# Redesigning a minibinder against NsrR

The binder covered two neighbouring surfaces of the bacterial transcriptional regulator NsrR: a helical face where lysines flanked hydrophobic side chains, and a pair of strands joined by a loop rich in arginine and glycine.

Target sequence: MRLTNYTDYSLRVLIYLASLEPGKLSNIKEIAEVYGISKNHLMKVTHELGKMGVIETIRGRNGGIRLALPPKEINIGKIVRKTEEDFQLVECFDGKPGSCIISPVCGLKHLLNKALVAYLTVLDQYTLADIVQNPLNYRMLFQSQEEGS

Starting 94-residue minibinder: GGRRIIEEMREEFVEYFGEYDDLKEEVFDAFVEAIEEQGFNNLDFDEAFDEIKEAMRGRMDEKEFEEMMDEMENFFIMFFIEHLDEEEEERRRQ

In silico complex, binder last:
């Protein structure tokens, strides 16, 4: 199972912003430089995170982006569920009648659903603060990427 | 649709950068052409901006040019972030 690039990039943006001094603004170019991710993808990701209310954009020359919520209020499982639309591990997970003739009694479908629930349950136990417990460690790594480029 | 977004971008551009600057205007106009050709929500931003940057290189001091283009890039990025939603329904499954 593999997270989409959309979810991966969303989590990376949040981690980067959580590593900054409280209230400090960043921009897409800094994040793109650090991770080697296209600005096209980060603009779309940042737009959606703004709609979710987890980041905010500040207009003007001194503007930028930052977290809209404290990291401890940003649940990882909630982010992943919102950015991963359907978690279709196999064809028969789409829930549509007739997708697979054994779907009503399929032991494989039930087993995989149980695995998916366990996966999401683990993620539900963590916030962005739990991931970024020492912001300085992250900043040091991010600064080495910007300088080493 | 797309013309309305471009008019909003032009208004914000003038407010952000001021009344007049020949090279900034040429860069802005080239970027509008890229948007009109590819579509606002389908634009390959990195490719379009890099092509414009290379086309305008040599028109002023290199250090000043890099600083200007960096500032213009930041402007466009922030504009896209704020306005991508305007055609969200059409893009939901594209």

All structures and shifts in binding described here were computed, not measured. In each round, a script made changes to the best design so far, called the parent.

## Round 1: Phe31→Met/Leu84→Met

Binder Phe31, in helix 2, had no stable target contact, while Leu84, in the loop after helix 4, lay against target Lys44 and His47. Predicted affinity rose, and this variant became the parent. Met31 stayed uninvolved, but Met84 added target Met43 and a backbone hydrogen bond to His47. Its flexible chain may have fitted better, though neither change was tested alone.

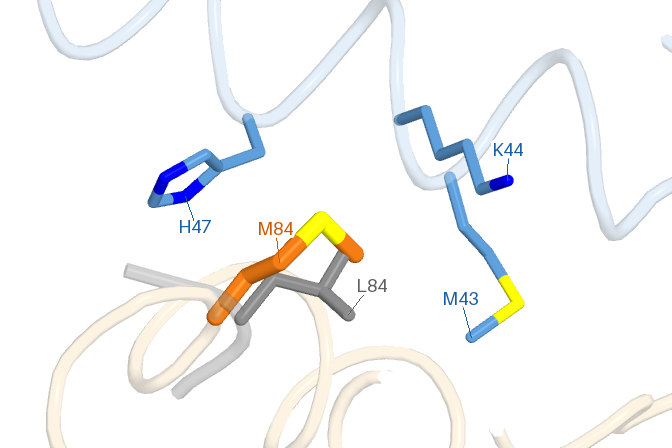
Leu84→Met, with the old side chain gray, the new one orange, and target Met43, Lys44 and His47 blue. Throughout, dashed lines are the polar contacts of just the one model drawn; only those that persist from model to model count as bonds in the text.

## Round 2: Asp46→Glu/Ile77→Gln

In binder helix 3, Asp46 engaged target Lys39 and Asn40; in helix 4, Ile77 touched target Ile28, Lys29 and Met43. The pair raised predicted affinity and was carried forward. Glu46 kept hydrogen bonds to both partners but lost the Lys39 salt bridge, and Gln77 let go of Lys29. Helix 1 gained packing against target Arg59, but the contacts offered no clear explanation.

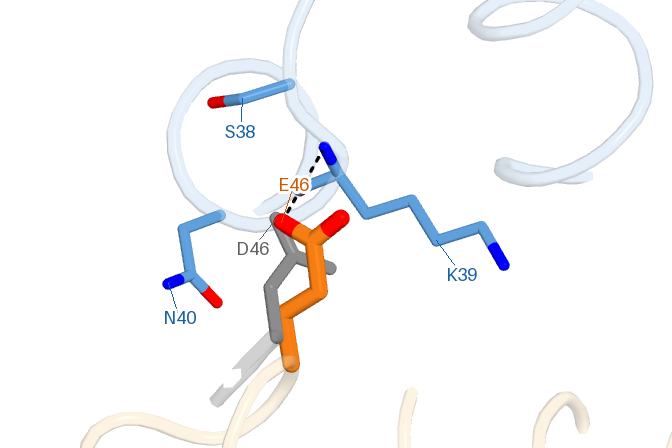
Asp46→Glu beside target Ser38, Lys39 and Asn40.

## Round 3: Tyr16→His/Glu82→Arg

Tyr16, in binder helix 1, rested on target Arg59 and Gly60; Glu82, in helix 4, hydrogen-bonded to target Thr57 and salt-bridged Arg59. Predicted affinity held level, so the parent stayed. His16 moved to target Arg61, and Arg82 lay against Arg59 despite their like charges, suggesting that the bridge was dispensable.

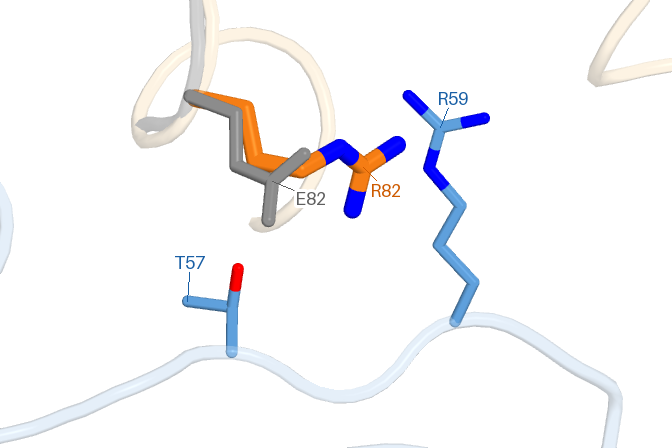
Glu82→Arg near target Thr57 and Arg59.

## Round 4: Phe17→Trp/Glu82→Trp

Binder Phe17 leaned on target Arg61, and Glu82 on target Thr57 and Arg59. There was little movement in predicted affinity. Each tryptophan kept the corresponding arginine contact, so aromatic packing may have offset the lost polar bonds.

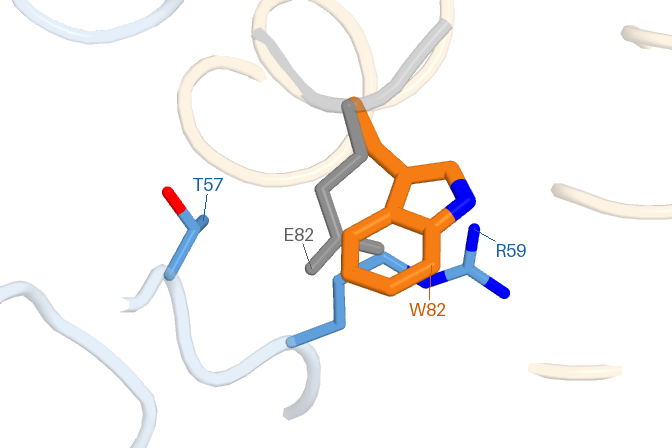
Glu82→Trp with target Thr57 and Arg59.

## Round 5: Gln77→Ile/Ile81→Val

Both helix 4 residues touched target Ile28 and Met43, with Ile81 also reaching target Thr46 and His47. Predicted affinity stayed about the same. Ile77 regained target Lys29, while Val81 lost only Ile28; a smaller β-branched side chain apparently sufficed in this pairing.

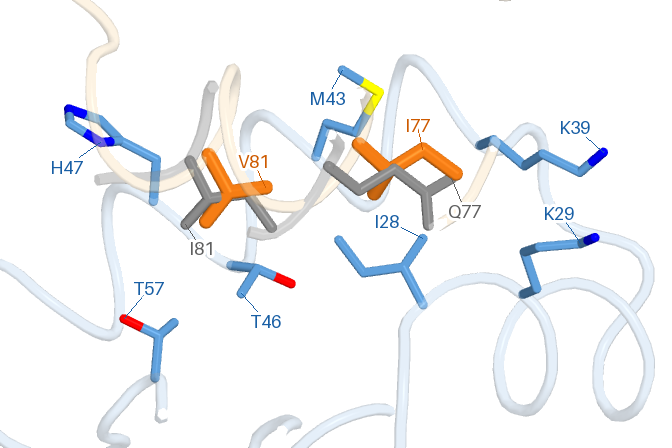
Gln77→Ile/Ile81→Val facing target Ile28, Lys29, Met43, Thr46 and His47.

## Round 6: Glu73→Ser/Glu82→His

These helix 4 glutamates formed salt bridges to target Lys39 and Arg59, respectively. Predicted affinity fell. Ser73 made no lasting contact, while His82 still touched target Thr57 and Arg59 without a bridge. Since Glu82 had already proved replaceable, losing the Lys39 pairing was the likelier cause.

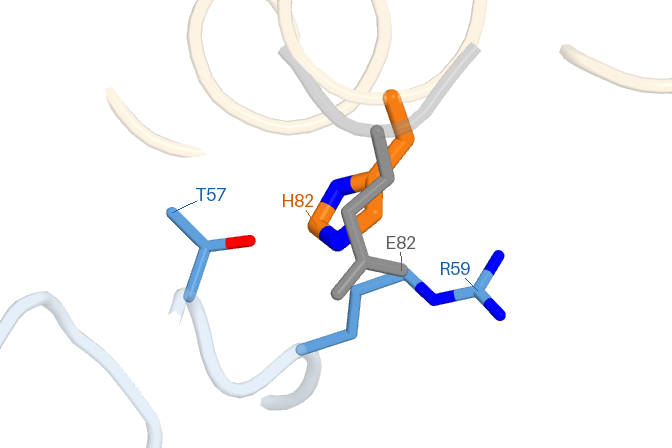
Glu82→His beside target Thr57 and Arg59.

## Round 7: Asp44→Glu/Glu46→Ala

Binder loop residue Asp44 hydrogen-bonded to target Asn40, and Glu46 engaged target Lys39 and Asn40. The changes left predicted affinity essentially unchanged. Glu44 kept its bond, and Ala46 retained only its backbone bond to Asn40. A new hydrogen bond from binder Glu47 to Asn40 perhaps compensated.

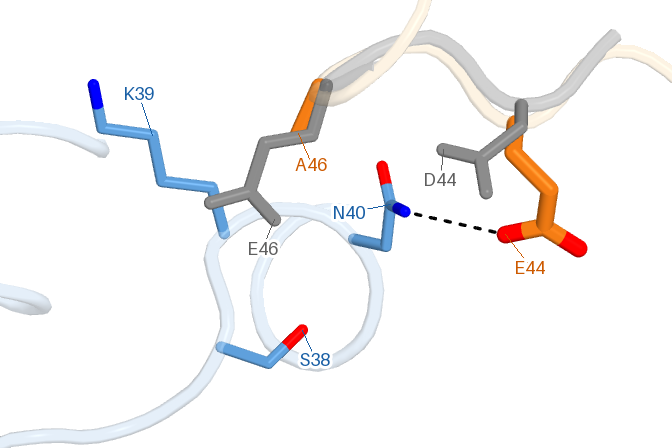
Asp44→Glu/Glu46→Ala near target Ser38, Lys39 and Asn40.

## Round 8: Glu71→Trp/Met78→Tyr

On binder helix 4, Glu71 salt-bridged target Arg61, and Met78 nestled against Thr57, Gly64 and Ile65 of the target's strands. A fall in predicted affinity followed. Both aromatics kept those neighbours, but the bridge was gone. That loss, or a rigid ring fitting less well than methionine, could have been responsible.

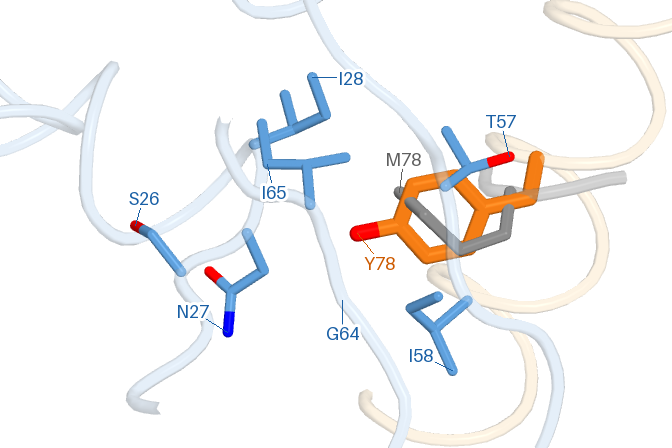
Met78→Tyr against target Thr57, Gly64 and Ile65.

## Round 9: Asp44→Tyr/Met84→Tyr

Binder Asp44 bonded to target Asn40, while Met84 covered target Met43, Lys44 and His47. With two tyrosines, predicted affinity fell. Tyr44 only grazed Asn40, and Tyr84 kept methionine's partners. The missing hydrogen bond and the added bulk were both plausible costs.

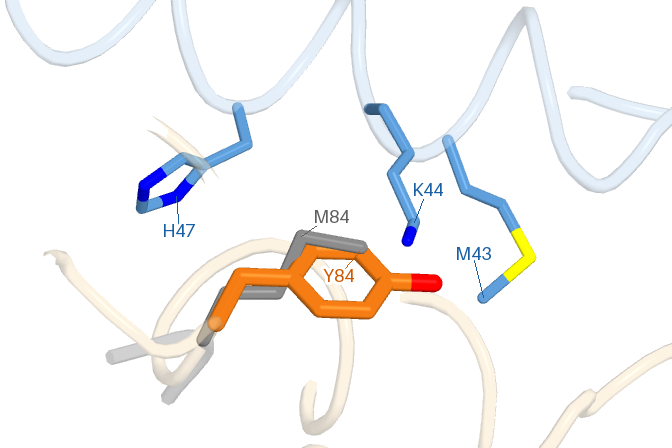
Met84→Tyr with target Met43, Lys44 and His47.

## Round 10: Arg3→Glu/Phe75→Arg

Neither Arg3 in binder helix 1 nor Phe75 in helix 4 consistently touched the target. Predicted affinity hardly shifted. Glu3 remained uninvolved; Arg75 reached target Gly60 and Arg61, but binder Tyr16 and Phe17 lost contacts with that loop, possibly an even trade.

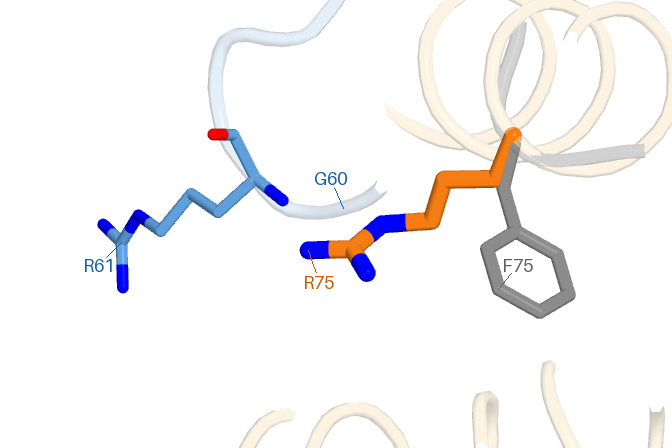
Phe75→Arg beside target Gly60 and Arg61.

## Round 11: Glu71→Arg/Ile81→Leu

Binder Glu71 paired with target Arg61, and Ile81 sat among target Ile28, Met43, Thr46 and His47. Predicted affinity fell sharply. Arg71 lost contact, and Leu81 exchanged Ile28 for target Thr57. Repulsion from Arg61 probably contributed, although leucine's different branching may also have mattered.

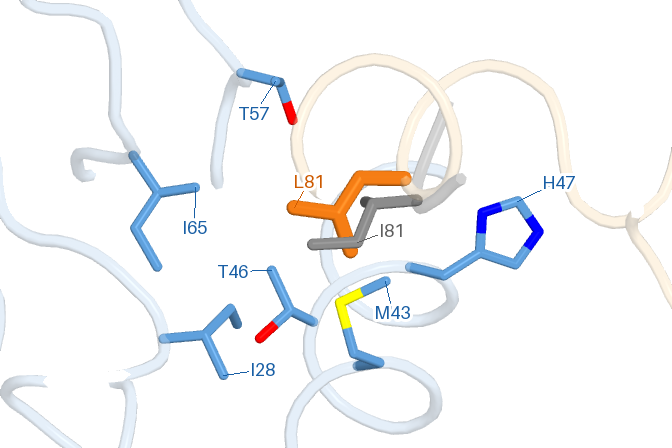
Ile81→Leu among target Ile28, Met43, Thr46, His47 and Thr57.

## Round 12: Phe17→Tyr/Glu46→Trp

In the parent, Phe17 touched target Arg61, and Glu46 met target Lys39 and Asn40. Predicted affinity was much as before. Tyr17 kept Arg61, and Trp46 spread onto target Ile28 and Met43. Packing lost elsewhere, including binder Asp70 against target Lys29, may have cancelled any benefit.

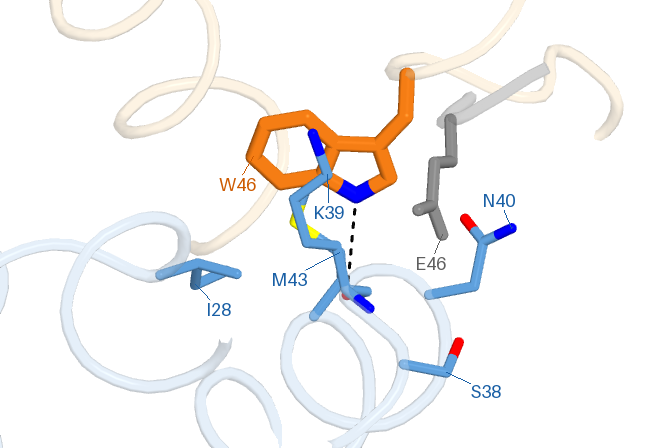
Glu46→Trp near target Ile28, Lys39, Asn40 and Met43.

## Round 13: Glu73→Ala/Phe80→His

Binder Glu73 bridged to target Lys39, and Phe80, further along helix 4, pressed on target Met43. This combination lowered predicted affinity. Ala73 lost contact, and the more polar His80 merely brushed Met43. The result echoed round 6, though weaker hydrophobic packing could have shared the blame.

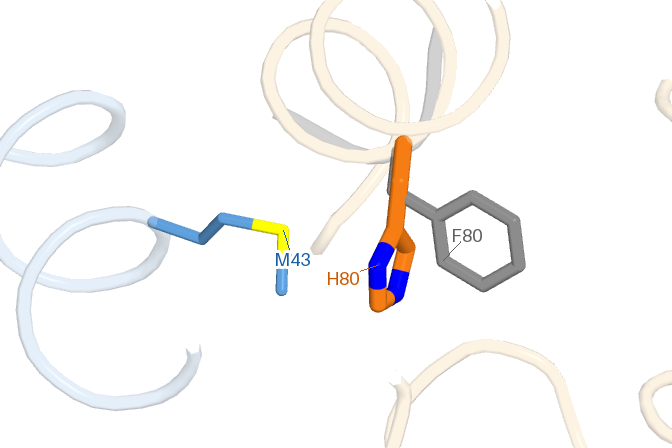
Phe80→His beside target Met43.

## Round 14: Glu71→Asp/Met78→Asn

Binder Glu71 reached target Arg61, while Met78 spanned target Thr57, Gly64 and Ile65. The fall in predicted affinity was large. Asp71 kept the charge but seemed too short to reach Arg61, and the small, polar Asn78 retained only Thr57. Binder Glu82 also lost its salt bridge, suggesting a looser hold across the strands and loop.

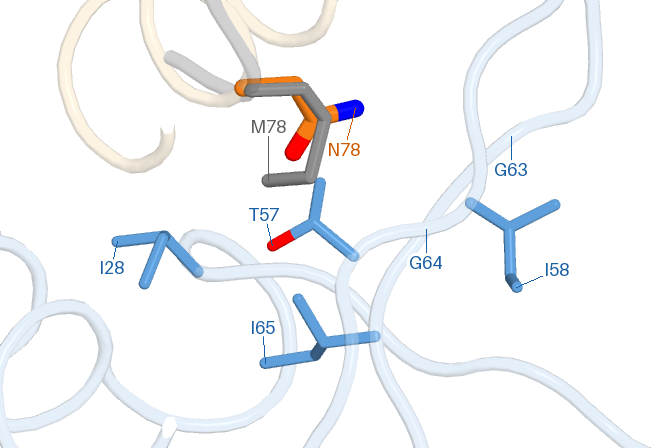
Met78→Asn with target Thr57, Gly64 and Ile65.

## Round 15: Glu46→Arg/Glu82→Asn

Binder Glu46 hydrogen-bonded to the backbone of target Lys39, and Glu82 engaged target Thr57 and Arg59. Predicted affinity dropped steeply. Arg46 kept only a backbone bond to target Asn40, and Asn82 only its Thr57 bond. Because alanine had been tolerated at 46, positive charge near Lys39 was one suspect; lost packing on Arg59 was another.

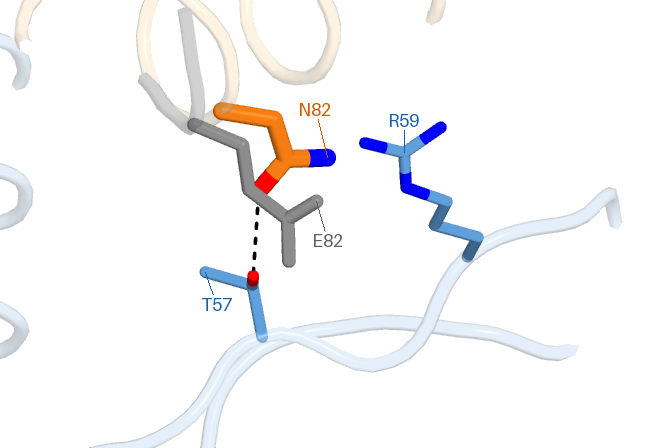
Glu82→Asn near target Thr57 and Arg59.

## Round 16: Glu71→Trp/Gln77→Ile

The parent's Glu71 paired with target Arg61, and its Gln77 touched target Ile28 and Met43. No clear difference in predicted affinity emerged. Both replacements preserved the packing, though not the salt bridge. Tryptophan lying against arginine apparently sufficed, pointing to Met78→Tyr as the likelier liability in round 8.

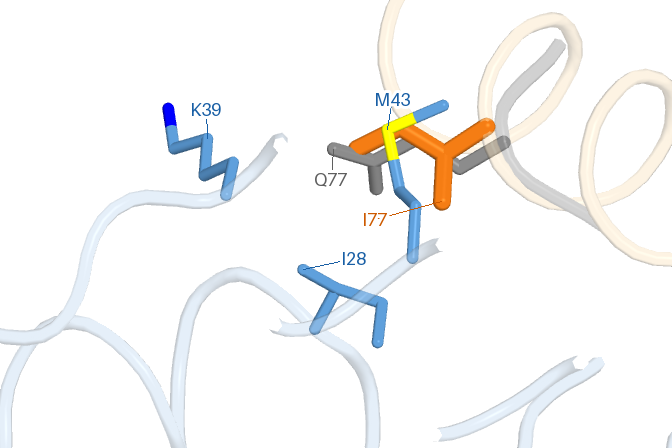
Gln77→Ile facing target Ile28, Lys39 and Met43.

## Round 17: Gln77→Asp/Glu82→Phe

Binder Gln77 lay over target Ile28 and Met43, and Glu82 against target Thr57 and Arg59. Predicted affinity fell far below the parent's. The variant could not be placed reliably, leaving its contacts unknown. Given the earlier tolerance of an aromatic at 82, a charge against the hydrophobic patch was a tentative explanation.

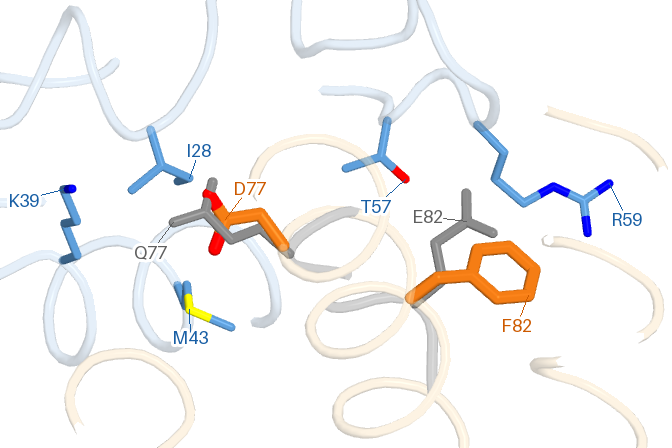
Gln77→Asp/Glu82→Phe overlaid on the parent's pose, with target Ile28, Met43, Thr57 and Arg59.

## The resulting design

The best design was that of round 2, carrying Phe31→Met/Asp46→Glu/Ile77→Gln/Leu84→Met. Its predicted affinity was far above the starting design's, and its interface was modelled with confidence.

Final sequence: GGRRIIEEMREEFVEYFGEYDDLKEEVFDAMVEAIEEQGFNNLDFEEAFDEIKEAMRGRMDEKEFEEMMDEMENFFQMFFIEHMDEEEEERRRQ

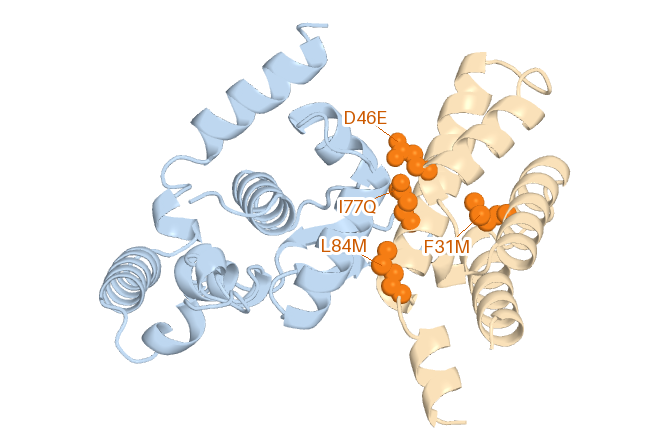
The final complex, with the target pale blue, the binder pale orange and side chains differing from the start as orange spheres.

## What NsrR wanted from a binder

The predictions favored an interface built on binder helix 4, although paired changes left individual roles inferred. Flexible, hydrophobic Met78 suited the target's strands, while Phe80, a β-branched residue at 81 and Met84 covered the patch around target Met43. Binder position 77 accepted glutamine or isoleucine.

Around this core, they favored binder Glu73 opposite target Lys39 and an acidic residue at 44 bonding to target Asn40. Binder positions 71 and 82 appeared to need side chains long enough to lie against target Arg61 and Arg59, with salt bridges optional.

Changes to avoid, each seen in a pair that lowered predicted affinity, included arginine at 46 or 71, aspartate at 71 or 77, short side chains at 73, tyrosine at 44, 78 or 84, asparagine at 78 or 82, histidine at 80 and leucine at 81.